# Shaping an antibody interface against a DUF5659 protein

A tyrosine on one strand of the target meets the antibody in several ways at once: light-chain residues pack against it and hydrogen-bond with it, one of them backbone to backbone. The target is a DUF5659 domain-containing protein from Aphanothecaceae, and the binder is an antibody Fv.

Target sequence: MTYLKQMSYVELKDGYQTYIFKDNLDPVRYKFFHTSEELNQAIEKARDKGWKVINATKTVNRLNRRTKK

Starting Fv: VH: QVQLVQSGAEVKKPGASVKVSCKASGYTFTDYQIHWVRQAPGQGLEWMGYINPNSGSTKYHQNFKDRVTMTRDTSISTAYMELSRLRSDDTAVYYCARYEVKIDLPREREYWGQGTTVTVSS VL: DIVMSQSPSSLSASVGDRVTITCKSSQSRVDPDGFYPPLAWYQQKPGKSPKLLIYWNFLRASGVPDRFSGSGSGTDFTLTISSLQPEDFATYYCQQRGDQYTFGQGTKLEIK

Computed backbone of the complex, before any changes:
């Protein structure tokens, strides 16, 4: 399995939690953005580098909402 | 279903080596790192290192770099951790673990072996 | 090397209590793009393998009840149990997942 560099972000009440995946099997890194303007600048920068950008909000909400049973 | 099954308990003398195996099943072995973590009696968890089973490349904690070797055999989906020049303070339970959960693969989880007790005594 | 310091080292609490455990990194390392290594929390009961509770700072692992939550960023992190249950008496570890995957020294949570 091969990964390209990727940015995934999660929309929260107080901002945006953003994760990057640099290489296959490499550690994940994160940054929190307080505003959509900051997030959009980070997204543009990632896309300029050719990174895949994913809105992971629905996936994370599903994982965090119903983790028991 | 994902399972990590480790080799049985070992009793060793100081100065010897031990090699613990970790057989993986239920997933594509080369897709995930295998980490090794130990725990001495009554003590906390201590990360030792990991291996990328696809490439065979490794990363070791500095405290073990001179004595540990992590390898794998992809034909039998098995990882190995060998610790040489054993001392009494190497007495511990040794775990293998499949890291990590990736955000865009929501059915993934972290799995741990059952542990292998290594006792080092004279 | 990074040191992860947990506080407190142990505590006693009653069922129904709100419990917080803190974890501090000796340093915050960022990659060239300004991103940080994430934090995980583990639960371990005697004689058992560690169980992942929280990863990537605040995401609950599969099967973990919603009374467990993680928060924090940079160097300061907190695990919160909002209403302690009998099965929650265990030892808890934080782990920073950077260049090395360093564990904290642990926090033992005992029944009062």
């Amino acid at each position: 399995m091969t990964y390209l560099k990727q940015m995934s972000y999660v929309e929260l009440k107080d901002g945006y939690q953003t994760y990057i995946f640099k290489d296959n099997l490499d550690p994940v890194r994160y940054k929190f953005f307080h505003t959509s303007e900051e997030l959009n600048q980070a997204i543009e920068k990632a896309r300029d580098k050719g990174w895949k950008v994913i809105n992971a909000t629905k996936t994370v909400n599903r994982l965090n909402r119903r983790t028991k049973k | 279903q994902v399972q990590l099954v480790q080799s049985g308990a070992e009793v060793k003398k100081p100065g010897a080596s031990v090699k613990v195996s970790c057989k993986a099943s239920g997933y594509t072995f080369t897709d995930y790192q295998i980490h090794w973590v130990r725990q001495a009696p009554g003590q906390g968890l201590e990360w030792m290192g990991y291996i990328n089973p696809n490439s065979g490349s490794t990363k070791y904690h500095q405290n073990f770099k001179d004595r540990v070797t992590m390898t794998r055999d992809t034909s039998i989906s098995t990882a190995y951790m060998e610790l040489s020049r054993l001392r009494s303070d190497d007495t511990a339970v040794y775990y293998c673990a499949r890291y990590e959960v990736k955000i865009d693969l929501p059915r993934e989880r972290e799995y741990w072996g059952q542990g292998t007790t290594v006792t080092v005594s004279s | 090397d990074i040191v992860m310091s947990q506080s407190p080292s142990s505590l006693s609490a009653s069922v129904g209590d709100r419990v917080t455990i803190t974890c501090k990194s000796s340093q915050s390392r960022v990659d060239p793009d300004g991103f940080y290594p994430p934090l995980a929390w583990y639960q371990q009961k005697p004689g058992k393998s560690p169980k992942l509770l929280i990863y990537w700072n605040f995401l609950r692992a599969s099967g973990v009840p919603d009374r467990f939550s993680g928060s924090g960023s940079g160097t300061d992190f907190t695990l919160t149990i909002s209403s302690l249950q009998p099965e929650d008496f265990a030892t808890y570890y934080c782990q920073q997942r950077g260049d090395q995957y360093t564990f904290g020294q642990g926090t033992k949570l005992e029944i009062k």

All structures here are predicted, and every effect on binding comes from scoring those models, with nothing measured. Numbering runs sequentially along each chain and follows no antibody scheme. Each variant is compared with the parent sequence, the best design at that point.

## The target's helices and Phe21

Light-chain D33W, in CDR-L1, leaves predicted affinity about the same. The aspartate forms a salt bridge with target Lys49, whereas the tryptophan lies against target Lys45, Ala46, Lys49 and Trp51. Elsewhere, heavy-chain Ile103 gains contacts with target Gln6 and Asp23, and light-chain Arg97 with target Arg29. The added contacts may simply offset the lost charge pair, and Asp33 stays.

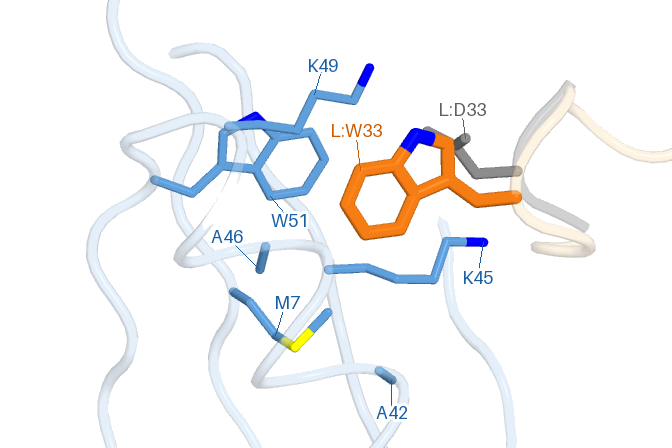
Light-chain D33W, with the old side chain in gray, the new one in orange and target residues, including Lys45, Lys49 and Trp51, in blue. Here and below, any dashes link polar atoms that lie close in one sampled model; the text counts only contacts that most of the models share.

Heavy-chain I103T, in CDR-H3, is level with the parent sequence by the score. Isoleucine rests against target Phe21, which the smaller, more polar threonine only grazes. Light-chain Arg60 and Asp66 pick up contacts with target Thr67 and Lys68, respectively, which may compensate. The edit is not kept.

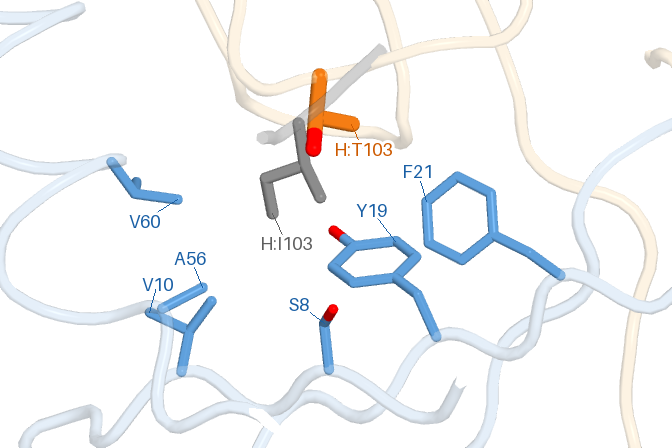
Heavy-chain I103T, with target Ser8, Tyr19 and Phe21 among the residues drawn.

With light-chain L59D, in CDR-L2, predicted affinity is far lower. Leucine sits against Val60 on a target helix, but with aspartate the model cannot place the complex reliably, so the new contacts are unknown. A likely cause is the cost of stripping water from a carboxylate beside a nonpolar side chain. Leu59 is retained.

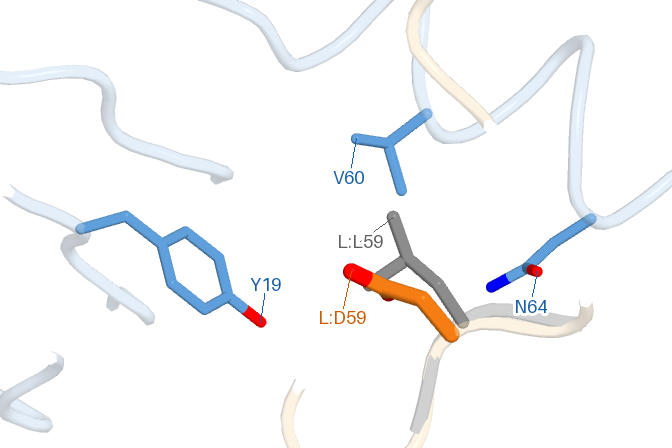
Light-chain L59D, with the variant laid onto the parent's pose beside target Tyr19, Val60 and Asn64.

Heavy-chain V101I, in CDR-H3, is computed to be neutral. Valine has no consistent partner in this complex, and isoleucine, one carbon larger, merely brushes Asn24 in a target loop. So light a touch on a polar residue probably offers little, and the parent sequence stands.

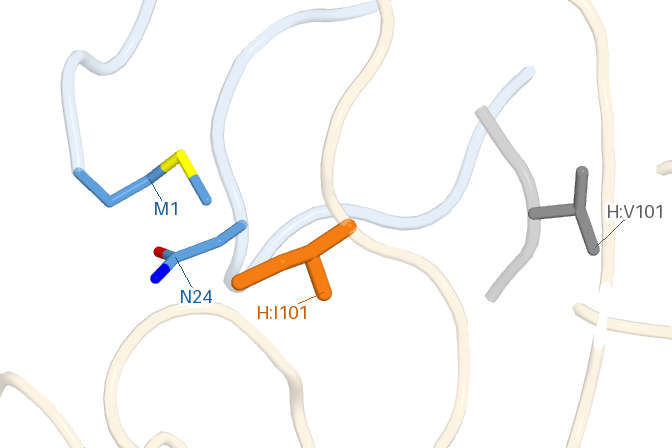
Heavy-chain V101I near target Met1 and Asn24, with the old binder laid onto the new pose.

## Light-chain loops along the target's strands

Light-chain R29E, in CDR-L1, makes the Fv more likely to bind, by the model. The original arginine has no stable contact with the target, while the glutamate makes a backbone hydrogen bond with the target's own Arg29. No salt bridge appears between them, but replacing a positive charge with a negative one near that arginine plausibly eases the loop's approach. The edit enters the parent sequence.

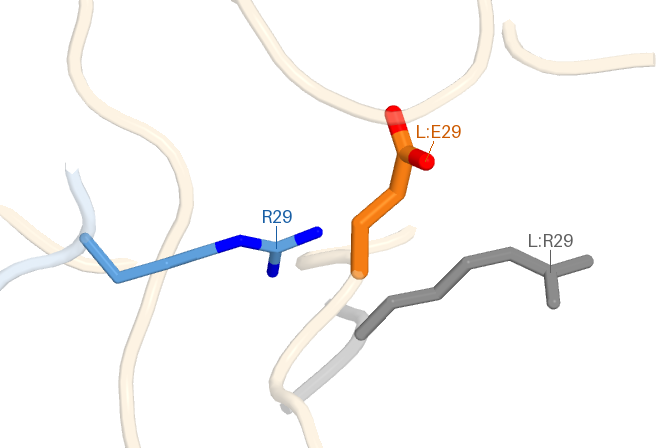
Light-chain R29E beside target Arg29.

The variant with light-chain F58H, in CDR-L2, is inferior by the score. Phenylalanine packs against Gln17 on a target strand, while histidine only skims Gln17 and Tyr19. The smaller, more polar ring seems to cover this surface less well, so Phe58 remains.

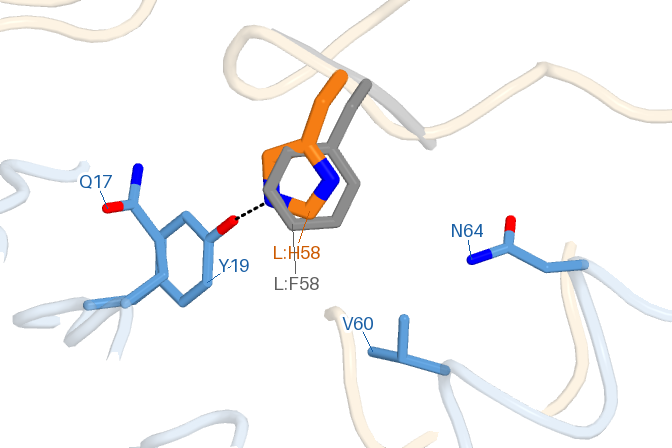
Light-chain F58H with target Gln17, Tyr19, Val60 and Asn64.

Light-chain P38V, in CDR-L1, gives a much higher predicted affinity. In the parent, proline packs only against target Val28, whereas valine reaches Tyr19, Val28, Arg29 and Tyr30. Target Arg29 also gains packing from light-chain Asp31 and a backbone hydrogen bond with light-chain Phe35. Valine offers a branched nonpolar side chain and removes proline's restraint on the backbone, either of which could help the loop settle along the strands. This edit is carried forward.

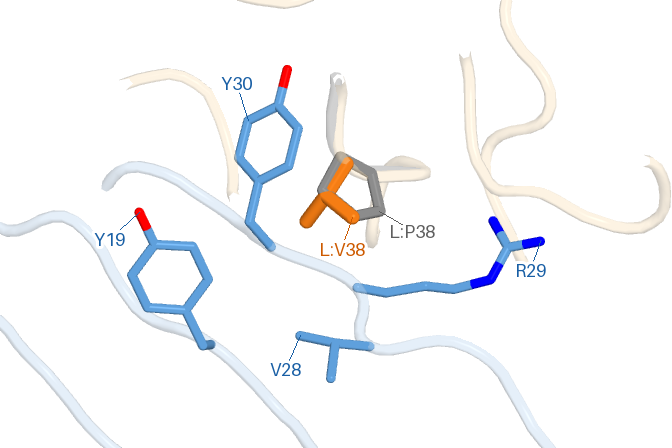
Light-chain P38V with target Tyr19, Val28, Arg29 and Tyr30.

Light-chain R97Q, in CDR-L3, makes no clear difference to the score. Arginine and glutamine both sit at the fringe of target Pro27 and Val28. The positive charge appears to contribute little beside these uncharged loop residues, and the parent sequence keeps its arginine.

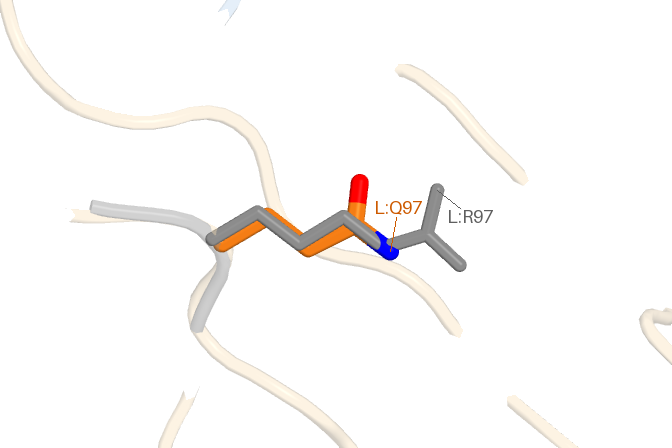
Light-chain R97Q, with no target residue close enough to be drawn.

## The surface around target Tyr19 and Phe21

The Fv with heavy-chain I103P is about as likely to bind as its parent, by the model. Proline preserves isoleucine's contact with target Phe21 and adds packing and a backbone hydrogen bond at target Gln6. The contacts do not explain why these additions bring no gain. Ile103 stays.

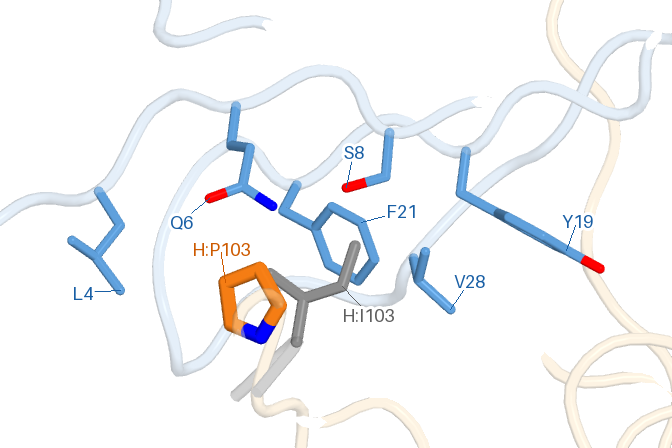
Heavy-chain I103P, with target residues including Leu4, Gln6 and Phe21.

Predicted affinity holds steady with light-chain W56Y, in CDR-L2. Both aromatic residues make a backbone hydrogen bond with target Tyr19 and lie against Tyr19 and Val28. Tyrosine also reaches target Phe21, while heavy-chain Ile103 loses that contact and heavy-chain Pro106 gains one with target Thr59. The packing seems to be redistributed with little net effect, and Trp56 is kept.

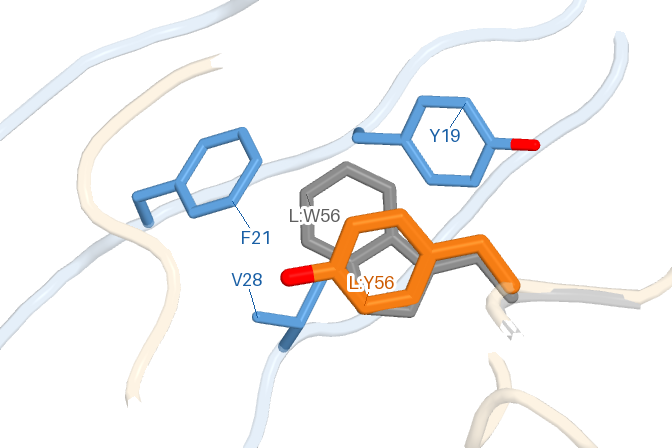
Light-chain W56Y with target Tyr19, Phe21 and Val28.

Heavy-chain V101L scores much like the parent sequence. Valine now brushes target Phe21 and Asn24, and leucine finds no lasting contact at all. There is apparently little to lose here in this complex, and the edit is set aside.

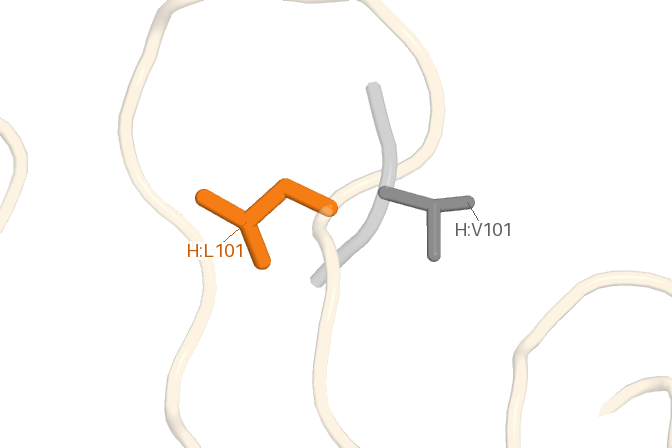
Heavy-chain V101L, with the old binder laid onto the new pose and no target residue near enough to show.

Heavy-chain P106M, further along CDR-H3, is computed to be favorable. Proline touches Leu63 on a target helix. Methionine instead reaches target Ser8, Tyr19 and Phe21 on the strands, together with Ala56 and the helical Thr59 and Val60. Its long, flexible, nonpolar side chain seems well suited to the space between strands and helix.

Other heavy-chain residues engage too: Gln33 now packs against target Leu25, and Val101 against target Phe21 and Val28. Some of the benefit may therefore come from a shift in how the heavy chain sits. Met106 becomes part of the parent sequence.

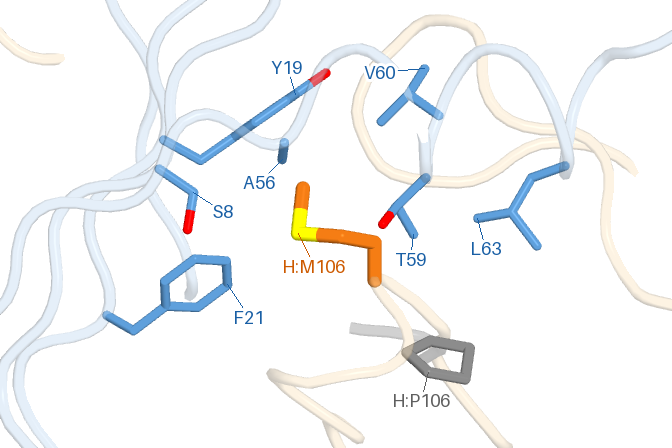
Heavy-chain P106M among target Ser8, Tyr19, Phe21, Ala56, Thr59, Val60 and Leu63, with the old binder laid onto the new pose.

On this parent, heavy-chain I103P again leaves predicted affinity about unchanged. Isoleucine contacts target Gln6 and Phe21, while proline keeps Phe21 and trades Gln6 for Leu4. Heavy-chain Gln33 also loses its packing against target Leu25. The position appears tolerant of different shapes, and the edit is not adopted.

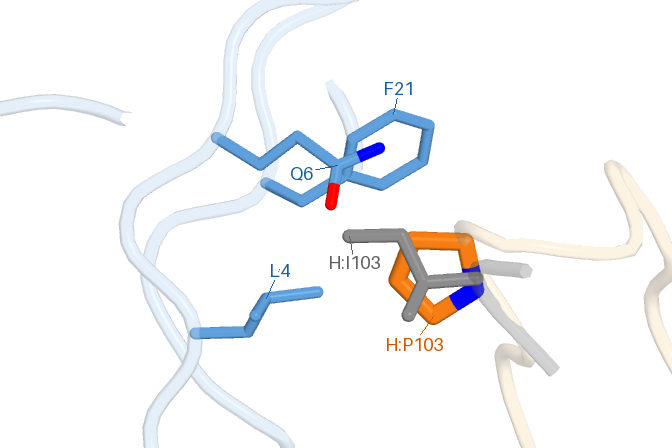
Heavy-chain I103P with target Leu4, Gln6 and Phe21.

Heavy-chain V101I, also repeated on this parent, is computed to be unfavorable. Valine now packs against target Phe21 and Val28, whereas isoleucine retains only a glancing contact with Phe21. The same edit is neutral when the position has no steady partner, which suggests that size matters once the side chain is seated against the target. Val101 stays, and the comparison shows why an edit must be judged in its current surroundings.

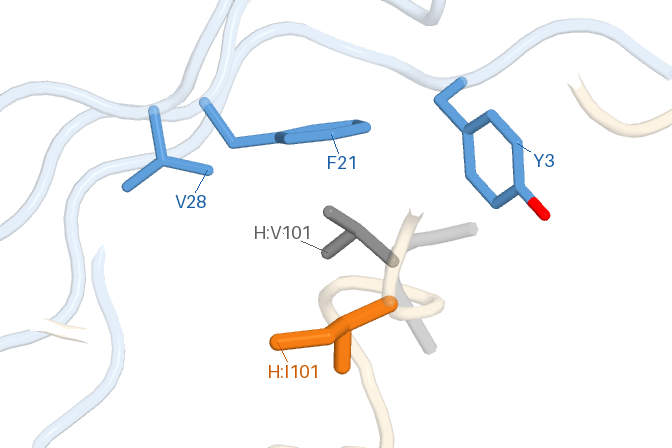
Heavy-chain V101I with target Tyr3, Phe21 and Val28.

## Light-chain loops near target Pro27, Lys31 and Gln17

Light-chain R97Q, made alongside heavy-chain Met106, is once more neutral by the score. Neither side chain does more than graze target Pro27 and Val28. Light-chain Arg60 loses a hydrogen bond to the backbone of target Arg65 at no evident cost. The parent sequence is unchanged.

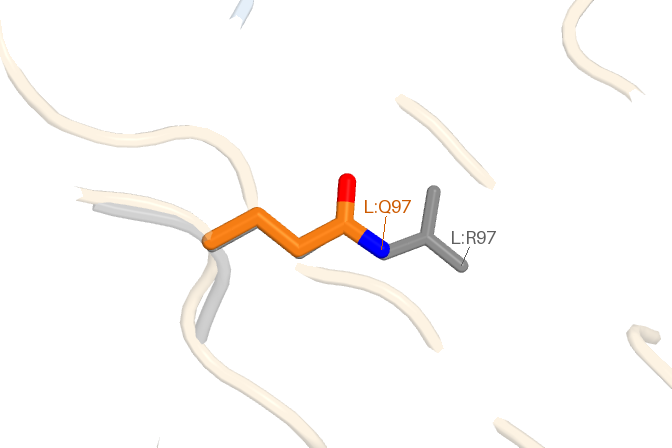
Light-chain R97Q, with no target residue within drawing distance.

Light-chain G34R, in CDR-L1, leaves the Fv about equally likely to bind, by the model. Like glycine, arginine scarcely reaches target Lys31. Backbone hydrogen bonds appear between light-chain Pro32 and target Lys31 and between heavy-chain Val101 and target Asn24, and light-chain Phe35 meets target Thr18. However, light-chain Glu29 and Asp31 lose their contacts with target Arg29. Gains and losses may cancel, and Gly34 remains.

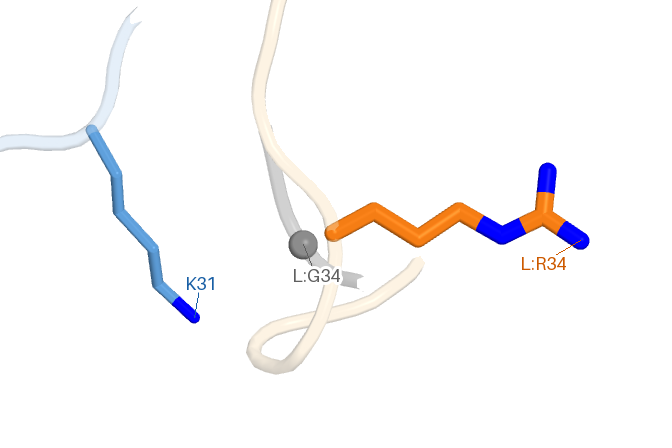
Light-chain G34R beside target Lys31.

For light-chain F58L, predicted affinity is lower. In this parent, phenylalanine spans target Gln17 and Val60 and makes a backbone hydrogen bond with target Asn64. Leucine keeps the bond and the Gln17 contact but loses Val60. Since histidine also falls short, the position probably needs both the reach and the nonpolar face of the phenyl ring. Phe58 is retained.

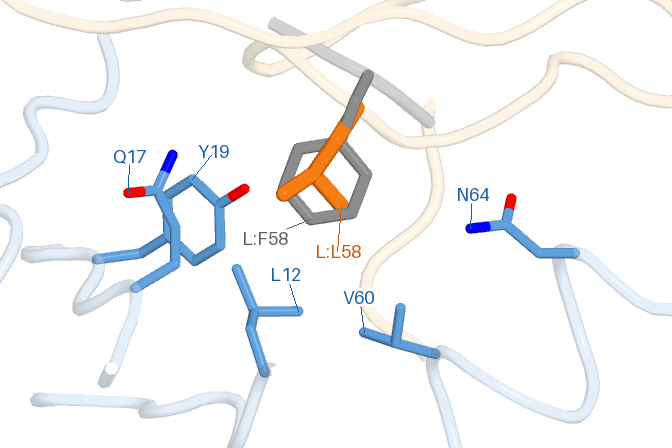
Light-chain F58L with target Leu12, Gln17, Tyr19, Val60 and Asn64.

## The interface as a whole

The best design combines light-chain R29E and P38V with heavy-chain P106M. It is far superior to the starting Fv by the score, and its interface is predicted with confidence.

Final Fv: VH: QVQLVQSGAEVKKPGASVKVSCKASGYTFTDYQIHWVRQAPGQGLEWMGYINPNSGSTKYHQNFKDRVTMTRDTSISTAYMELSRLRSDDTAVYYCARYEVKIDLMREREYWGQGTTVTVSS VL: DIVMSQSPSSLSASVGDRVTITCKSSQSEVDPDGFYPVLAWYQQKPGKSPKLLIYWNFLRASGVPDRFSGSGSGTDFTLTISSLQPEDFATYYCQQRGDQYTFGQGTKLEIK

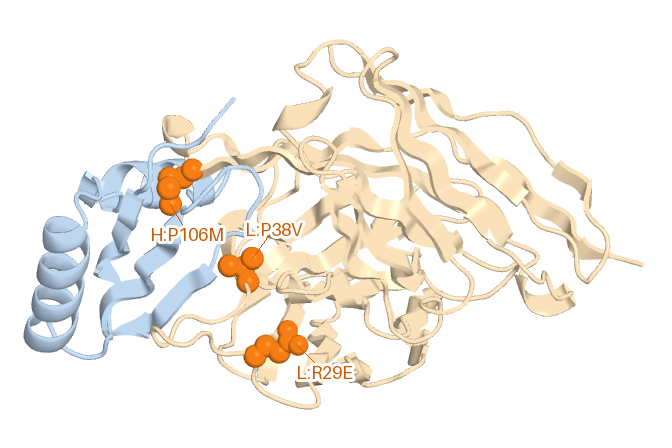
The whole final complex, with the target in pale blue, the binder in pale orange and the side chains that differ from the start as orange spheres.

The predictions favor a binder that covers the target's strands and nearby helix with well-fitted nonpolar side chains. In the light chain, that means valine at 38 against target Tyr19 and Val28 through Tyr30, an aromatic residue at 56, phenylalanine at 58, and leucine at 59 against target Val60. In the heavy chain, it means methionine at 106 between strands and helix, with a compact valine at 101 against target Phe21 and Val28.

Around this core, the models favor acidic residues near target Arg29, where light-chain Glu29 joins Asp31 and the salt-bridging Asp99. Light-chain Phe35 and Tyr36 hold the strand at target Tyr30, and light-chain Arg60 bonds with target Asn64, although no variant tests these three. Heavy-chain 103 and light-chain 33, 34 and 97 tolerate the replacements tried, without predicted gain.

The changes to avoid, by these predictions, are an acidic side chain at light-chain 59, a smaller or more polar one at light-chain 58, arginine at light-chain 29, proline at light-chain 38 or heavy-chain 106, and extra bulk at heavy-chain 101 once it rests against the target.